The target is Ho5U methyltransferase from the Terrabacteria group, possibly just one domain of it.

Target sequence: MNDVIKEMERYAEANNVPIIERDSIKFIQKYIKLNNVKKILELGTAIGYSAILMASVDDDVEITTIERDDKRYREAVKNVNRTGMDKRIEIVFNDALDVNLVDHEYDLIFIDAAKGQYIKFFEKFQNYLSKGGVIITDNLKFHGLVADKDKIESRNVLGLVTKIEKYIEFLRTNEEFVTKFYDIGDGLSVSFRKSDEDVKNID

Starting minibinder: SEAEDRIPVTEEEAKAVRDSYLALFAKLVPPGDVAAIRKVFALLIEKAKAEGLTPKHLKRLRRFGAQTLDYIKEQQQ

Predicted structure:
């Protein structure tokens, strides 16, 4: 287990694969444990790093994770097999917006792919939440640049930050969901249905 | 040569150096060519490393580069 995790970290550094920050994955693991999360949907497998770490919280945790990049998908399959978690982590090779999952009722949906598509992911996959389920989105501070947008000169970086800003406004103005924002790692949000507000235990 | 360069000695100093490189990355990322952008990030990481930035903050700079490259690839489809 630890050897596979360390190799994934080295692989991500060498191959420019963004993987979740330690403080962020620790927050999610704590949420999984405290709220008895059993079924997880992840949008953006990358090389399997976050999926493996989330599944490691408890032997009952089952993950469906979606990856569109062939090279990353193949690496994720290899890593999941090496951890022995291939029966609990299903990796779907597809674009998340094109997928039609037969099963739904996920206790946690983790959005960490294609930052320009966050709103579309949220709108599509909110229908896959179990009662009391949450949607967690990573990278909402984006290295602090969301707060300092007017200092950004690169068109590419400005475009990315603008998409994140639009997503944050979408979350803040959403009529069906309450969203809590956490200054952990690179910024996390936890969104849950207003109808569930009295039953949620969020740290 | 640590004698002529100020190496960050506190977490706050290390964070300030990291943040200066983040600002530089946000300023210098050119439109278009992924290969050129990857080269720019690699050079800036080596410069930050030579200035003594800690592994923790180097990892954050690399992550920013990787995320920016992913976004640029998305926009080229």
């Amino acid at each position: 287990m630890n050897d596979v995790i360390k190799e994934m970290e080295r692989y991500a550094e060498a191959n420019n694969v963004p993987i979740i920050e330690r403080d962020s994955i620790k927050f999610i693991q704590k949420y999984i444990k405290l709220n008895n999360v059993k079924k997880i949907l992840e949008l953006g497998t990358a090389i399997g790093y976050s999926a493996i770490l989330m599944a490691s919280v408890d032997d009952d945790v089952e993950i469906t994770t979606i990856e569109r990049d062939d090279k990353r998908y193949r690496e994720a399959v290899k890593n999941v097999n090496r951890t022995g978690m291939d029966k609990r982590i299903e990796i779907v090779f597809n674009d998340a917006l094109d997928v039609n999952l037969v099963d739904h009722e996920y206790d946690l949906i983790f959005i960490d792919a294609a930052k320009g598509q966050y709103i579309k992911f949220f709108e599509k996959f909110q229908n896959y939440l179990s009662k009391g389920g949450v949607i967690i989105t990573d990278n909402l501070k984006f290295h602090g640049l969301v707060a300092d947008k007017d200092k950004i000169e690169s068109r590419n970086v400005l475009g990315l930050v603008t998409k994140i800003e639009k997503y944050i406004e979408f979350l803040r103005t959403n009529e069906e969901f309450v969203t809590k924002f956490y200054d952990i790692g690179d910024g996390l949000s936890v969104s849950f249905r207003k109808s569930d507000e009295d039953v949620k235990n969020i740290d | 040569s640590e004698a002529e360069d100020r190496i960050p000695v506190t977490e706050e100093e290390a964070k300030a150096v990291r943040d200066s490189y983040l600002a530089l990355f946000a300023k210098l990322v050119p439109p278009g060519d992924v290969a050129a952008i990857r080269k720019v990030f690699a050079l800036l990481i080596e410069k930050a490393k030579a200035e003594g930035l800690t592994p923790k903050h180097l990892k954050r700079l690399r992550r920013f580069g990787a995320q920016t490259l992913d976004y640029i690839k998305e926009q080229q489809q």

All structures and binding outcomes here are computed predictions, with no experimental measurement behind them.

## Variant 1: A26T, Q67M, Y71V

The modeled complex suggests that A26T, Q67M and Y71V together greatly loosen binding versus the starting design, which remains the running best. The variant has no reliable docked arrangement. In the starting binder, A26 makes a backbone hydrogen bond to target S154, Q67 hydrogen-bonds to target N139 and H143, and Y71 lies against target G159 and L160. Any of these sites could be responsible.

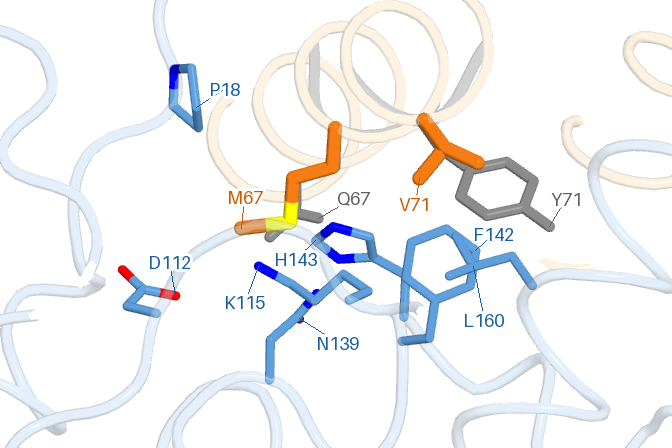
Q67M and Y71V near target P18, N139, H143 and L160, with old side chains gray, new ones orange and target residues blue. These views use one predicted model apiece and draw its polar contacts as dashes; a bond that most other predictions lack is treated as absent in the text.

## Variant 2: R60E

Against the target, the R60E form is predicted to perform better than the running best. In helix 4, R60 forms salt bridges with target E21 and D186 and hydrogen-bonds to H143, whereas E60 only grazes H143. Binder R63 picks up D186, though it loses its hydrogen bond to target N139. Perhaps the neighboring arginines compete for one acidic patch, and R63 serves it better alone. R60E is carried forward.

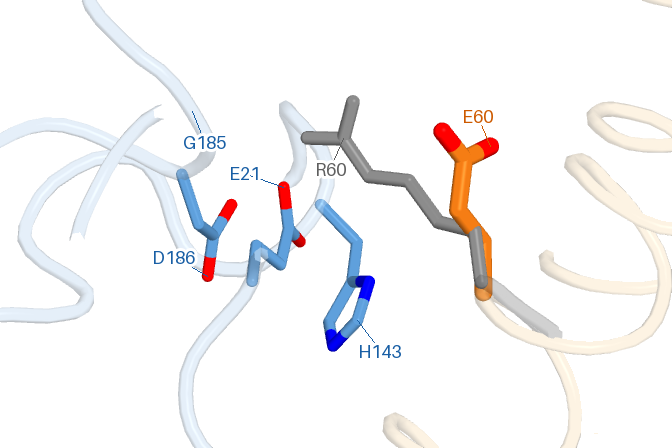
R60E beside target E21, H143 and D186.

## Variant 3: R38Q

The likely effect of R38Q is that binding gets neither stronger nor weaker. R38, in helix 3, only brushes target N16, and glutamine makes no lasting contact, so there seems little to lose. The running best keeps R38.

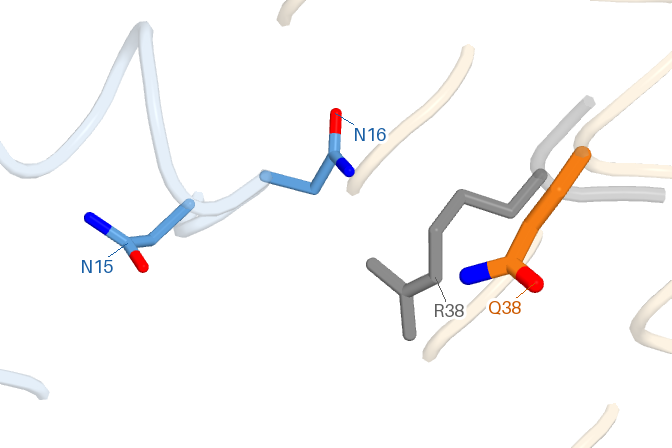
R38Q near target N15 and N16.

## Variant 4: Q67T

The binder with Q67T is expected to underperform the running best, so Q67 stays. Threonine still touches target K115 and F142, but loses P18 and the hydrogen bonds to N139 and H143. It is probably too short to reach the partners of glutamine's amide. A new hydrogen bond from binder R38 to target N16 does not compensate.

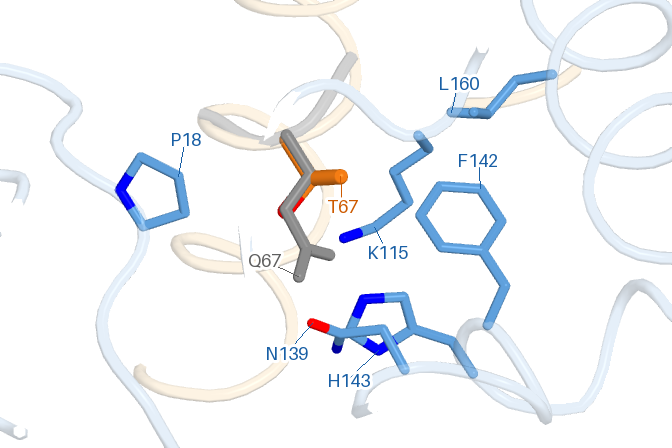
Q67T among target P18, K115, N139, F142 and H143.

## Variant 5: E74H

The E74H variant's affinity is estimated to be lower than that of the running best. In helix 4, E74 rests against target A114 and hydrogen-bonds to the G116 backbone, a natural job for a carboxylate. Histidine trades these for contact with target R68. Binder K73 gains a salt bridge to target D69, while binder R63 loses D186. The lost polar contacts plausibly outweigh the gains, and E74 stays.

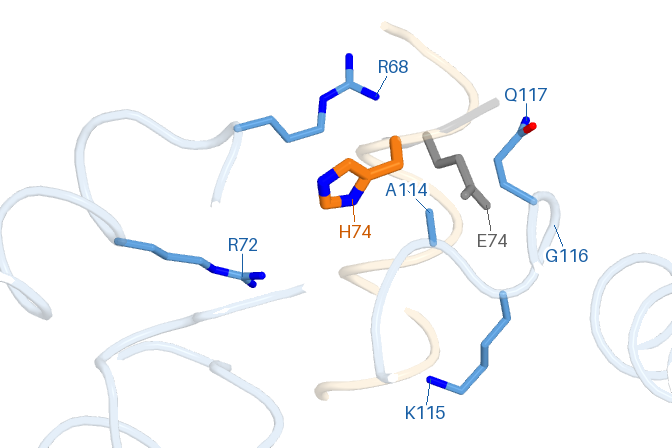
E74H near target R68, A114 and G116.

## Variant 6: K27N

The modeled complex suggests that K27N leaves binding about where the running best has it. Asparagine preserves this helix 2 contact with target E153 and adds a hydrogen bond to its backbone. Binder L22 and R38 gain contacts with target L145 and N16 respectively, but binder A26 loses its backbone bond to target S154. The changes appear to cancel, and K27 stays.

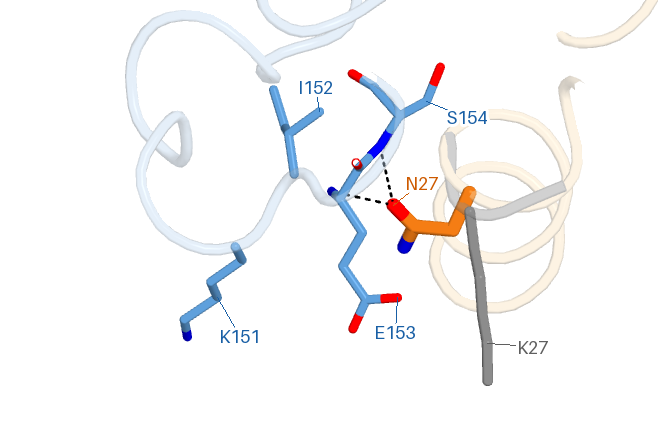
K27N beside target E153 and S154.

## Variant 7: Y71A

Against the target, the Y71A form is predicted to perform far worse than the running best. Y71 in helix 4 covers target G159 and L160, and with alanine there is no dependable model of the complex. Glycine leaves an exposed stretch of helix that a broad ring can cover but a methyl group cannot. This may also explain the result with Y71V in variant 1. Y71 stays.

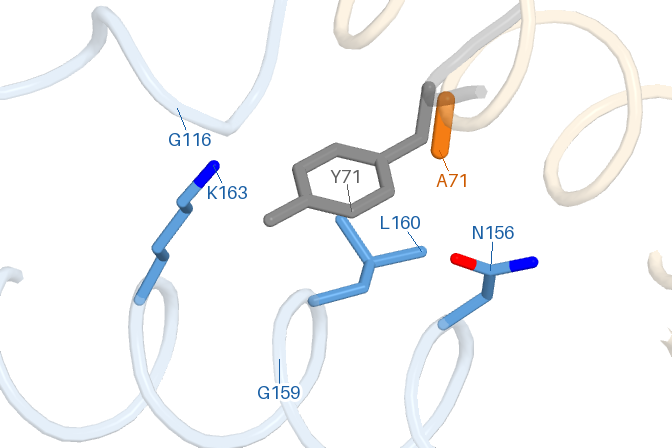
Y71A facing target N156, G159, L160 and K163.

## Variant 8: K27Y, F64Q, A66E

The likely effect of K27Y, F64Q and A66E is that binding gets much weaker, so none is kept. The variant cannot be placed convincingly. Before substitution, binder K27 touches target E153, F64 nestles among target F142, H143, L145 and V157, and A66 sits against target N16 and P18. A polar amide in F64's largely hydrophobic site is a reasonable suspect, but so is crowding at 66.

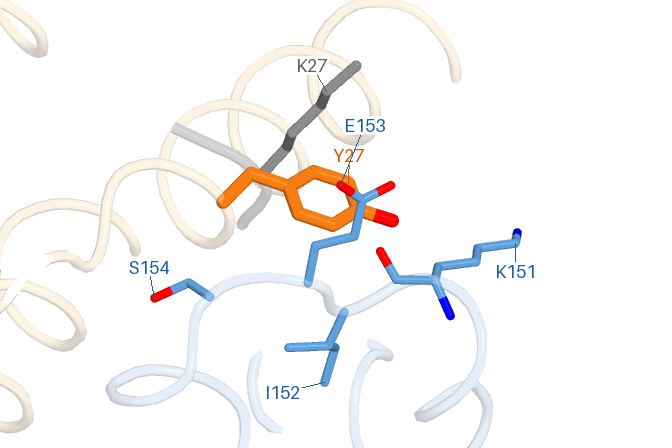
K27Y near target E153 and S154, with the variant laid onto the earlier design's pose.

## Variant 9: A26F, R63S, F64R

The binder with A26F, R63S and F64R is expected to fall far short of the running best and is set aside. Its docking is uncertain. Serine cannot reproduce R63's salt bridges to target E21, D138 and D186, and arginine brings charge to F64's greasy site. Phenylalanine also adds bulk where binder A26 meets the target S154 backbone. These effects cannot be separated.

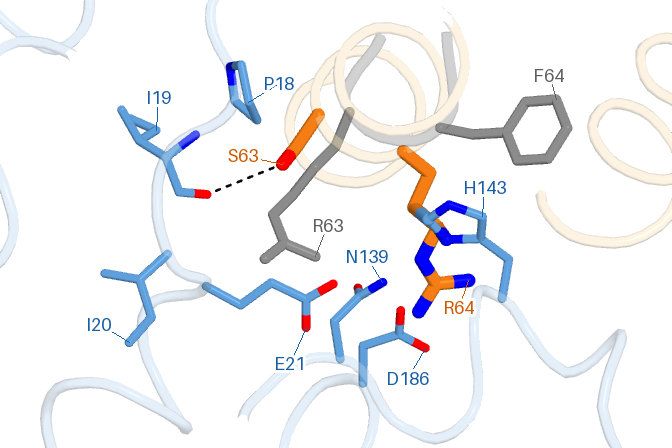
F64R and R63S near target I19, E21, H143 and D186.

## Variant 10: R63A, F64H, Q67P

The affinity of the R63A, F64H, Q67P variant is estimated to be far below that of the running best, which stands. No trustworthy complex emerges. Alanine removes R63's charge and its hydrogen bond to the target I19 backbone, histidine is more polar than F64, and proline removes Q67's amide while probably distorting helix 4. Each could contribute.

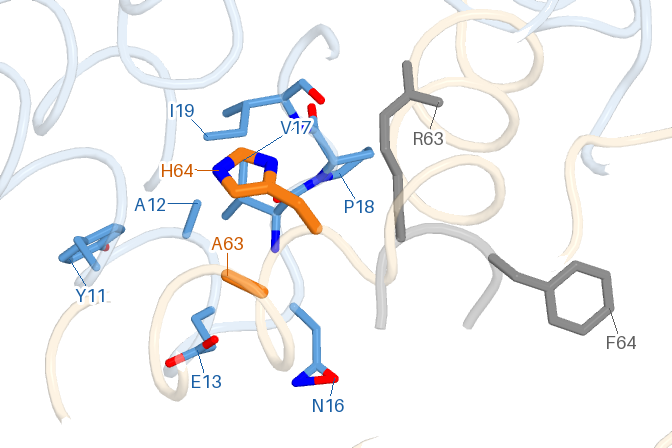
R63A and F64H with target N16, P18 and I19, the variant laid onto the earlier design's pose.

## Variant 11: D33E, K47R, P55M

The modeled complex suggests that D33E, K47R and P55M together greatly tighten binding versus the running best. None of the original residues holds a persistent target contact. Now E33 hydrogen-bonds to target S154, N156 and the backbone of R155 and N156, while R47 forms a salt bridge with target D148, despite nearby K151. M55 remains off the interface.

The binder also repositions. Its L22, A26 and K27 let go of target H143, S154 and E153, while its E2, D5 and Y21 engage target K26, R22 and N16, respectively. Glutamate's extra reach may let it cap the target helix starting near R155, where backbone NH groups suit a carboxylate. No substitution can be credited alone, and all three are carried forward.

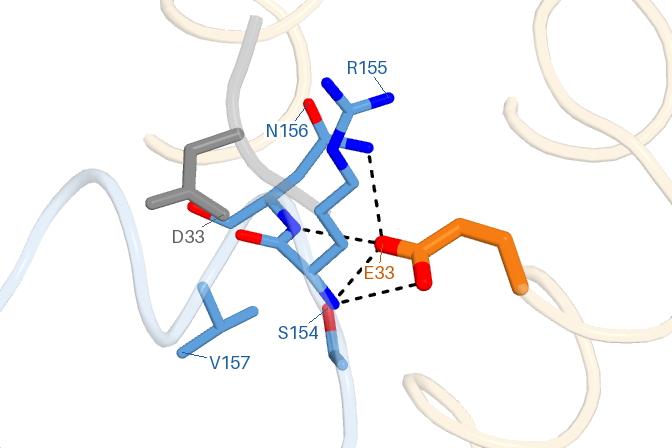
D33E beside target S154, R155 and N156, with the old binder laid onto the new pose.

## Variant 12: Y21L, D70K, Q77M

Against the target, the Y21L, D70K, Q77M form is predicted to perform on a par with the running best and is not adopted. Binder Y21 and Q77 give up hydrogen bonds to target N16 and R68, and D70 gives up its salt bridge to target R72. Binder Q75 also loses target K163. The contacts do not explain the tie, though these polar pairings may simply contribute little.

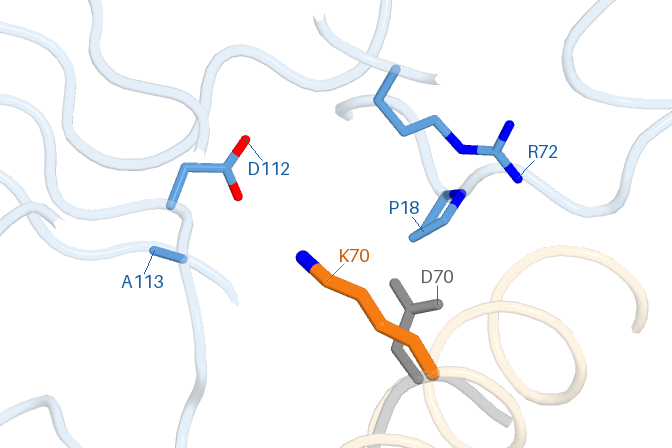
D70K near target P18, R72, D112 and A113.

## Variant 13: E2F

The likely effect of E2F is no real change in binding. E2, in helix 1, leans on target R22 and pairs with K26. Phenylalanine loses the salt bridge but lies against both side chains, perhaps a fair exchange. The running best keeps E2.

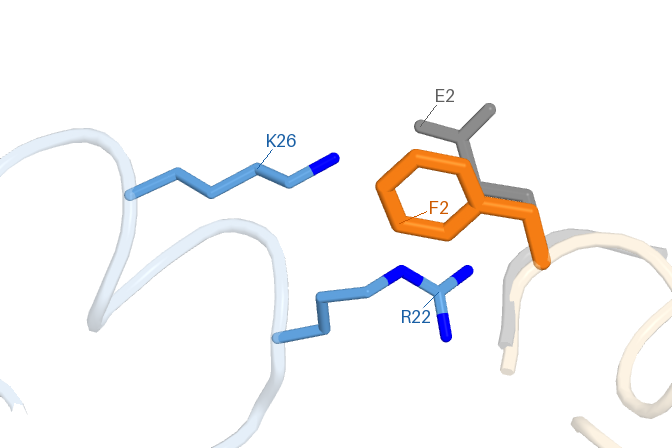
E2F beside target R22 and K26.

## Variant 14: E33D, R47K, K73E

The binder with E33D, R47K and K73E is expected to badly underperform the running best and is dropped. Restoring D33 and K47 loses the bonds to target S154 through N156 and to D148. The binder moves, and its E2, D5 and Y21 lose their polar contacts. Position 73 has no stable contact either way, so the reversions are the likelier cause.

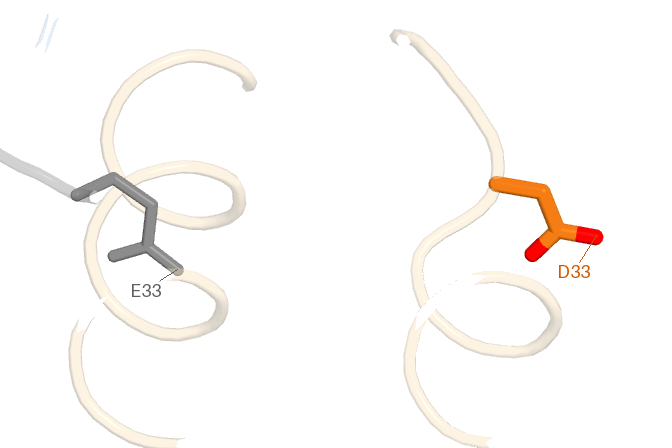
E33D with the old binder laid onto the new pose and no target residue close enough to draw.

## Variant 15: E2Q

The E2Q variant's affinity is estimated to be close to that of the running best. Glutamine only skims target R22 and K26, with no salt bridge. Together with E2F, this suggests that the charge here is dispensable. E2 stays.

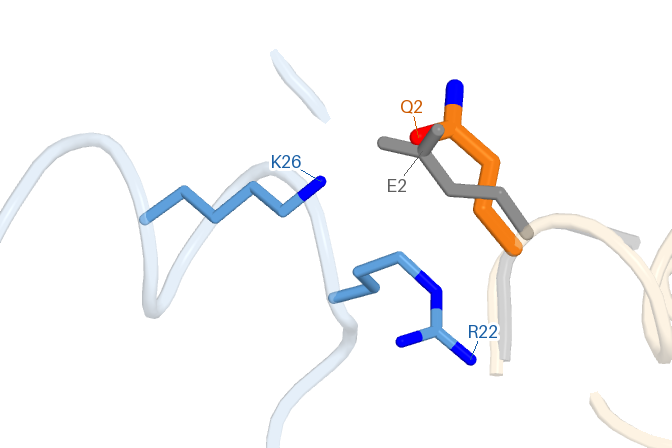
E2Q near target R22 and K26.

## Variant 16: E33D, R47K, A66G

The modeled complex suggests that E33D, R47K and A66G greatly loosen binding versus the running best, which is retained. D33 and K47 again find no lasting partners, and glycine nearly loses A66's contact with target N16 and P18. The binder settles differently, with its K15 reaching target D148 and its R18 reaching target H143 and L145. Sharing the reversions with variant 14 implicates that pair, although glycine may also weaken helix 4.

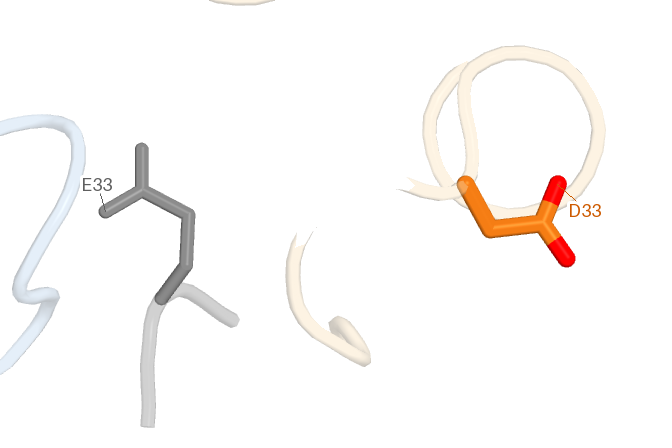
E33D, shown with the old binder laid onto the new pose, has no target residue within drawing range.

## Variant 17: E33A, R47H, Q67R

Against the target, the E33A, R47H, Q67R form is predicted to perform far worse than the running best and is discarded. A33 and H47 make only glancing contact with target N156 and D148. R67 keeps the hydrogen bond to target N139 and gains a salt bridge to D112, but loses H143 and puts positive charge beside K115. The losses at 33 and 47 fit the earlier pattern, though Q67R may share the blame.

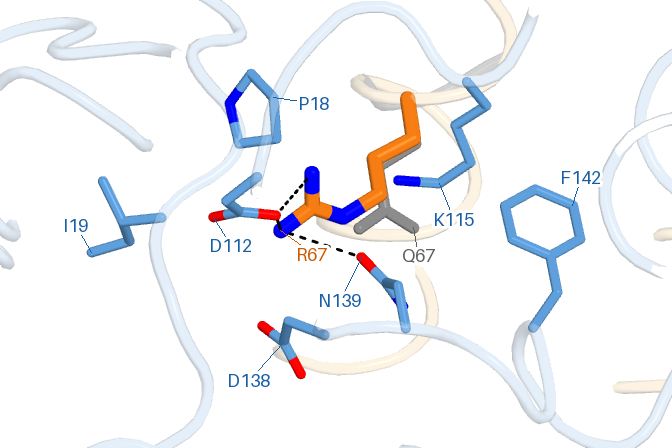
Q67R among target P18, D112, K115, N139 and F142.

## Variant 18: V29A, E60D, R62K

The likely effect of V29A, E60D and R62K is that binding stays about the same, so the running best stands. Binder V29 and E60 have only marginal contacts to lose, and K62 preserves R62's salt bridge to target E13. D60 sits near the like-charged target E21, possibly offset by binder K56 newly pairing with it.

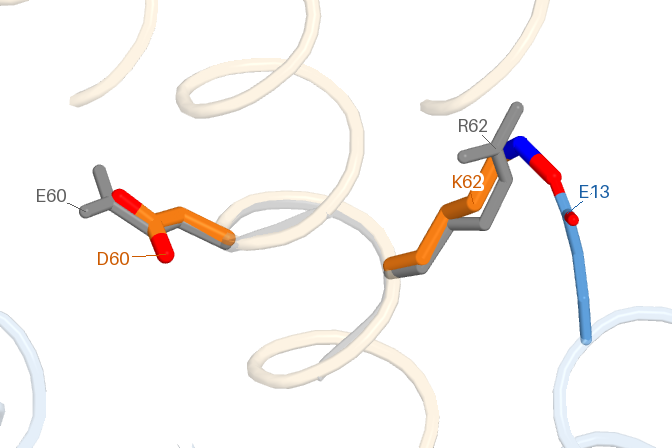
R62K and E60D, with target E13 drawn.

## What the predictions favor

The overall best is variant 11, which carries D33E, K47R, P55M and R60E and is predicted to bind far better than the start.

Final sequence: SEAEDRIPVTEEEAKAVRDSYLALFAKLVPPGEVAAIRKVFALLIERAKAEGLTMKHLKELRRFGAQTLDYIKEQQQ

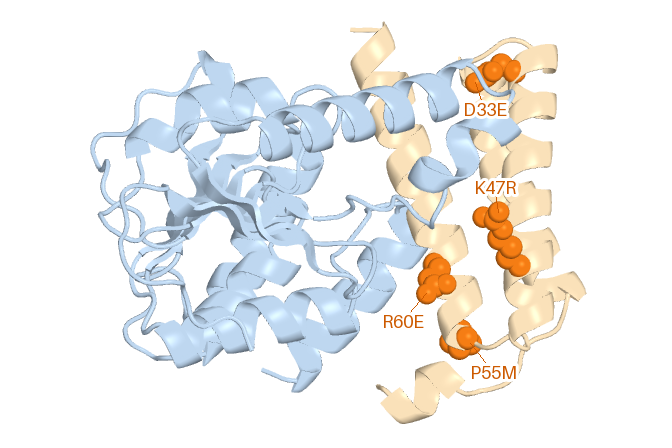
The whole final complex, with the target pale blue, the binder pale orange and side chains that differ from the start as orange spheres.

On binder helix 4, the predictions favor a large aromatic at 71 over target G159 and L160, glutamine at 67 for target N139 and H143, and glutamate at 74 beside target A114. Single substitutions support each. They also favor an acid over arginine at 60. F64 in its hydrophobic site and R63 at the target I19 backbone look worth keeping, though they change only in combinations.

On helix 3, they favor glutamate at 33 for target S154 through N156 together with arginine at 47 for target D148, without showing which matters more. Between them, binder V40 and L44 provide nonpolar contact with target L145.

Binder position 2 appears tolerant, as do 27 and 38 in the earlier arrangement. The changes to avoid are shrinking 67 or 71, histidine at 74, shortening 33 and 47 together and, more tentatively, polar or charged residues at 64.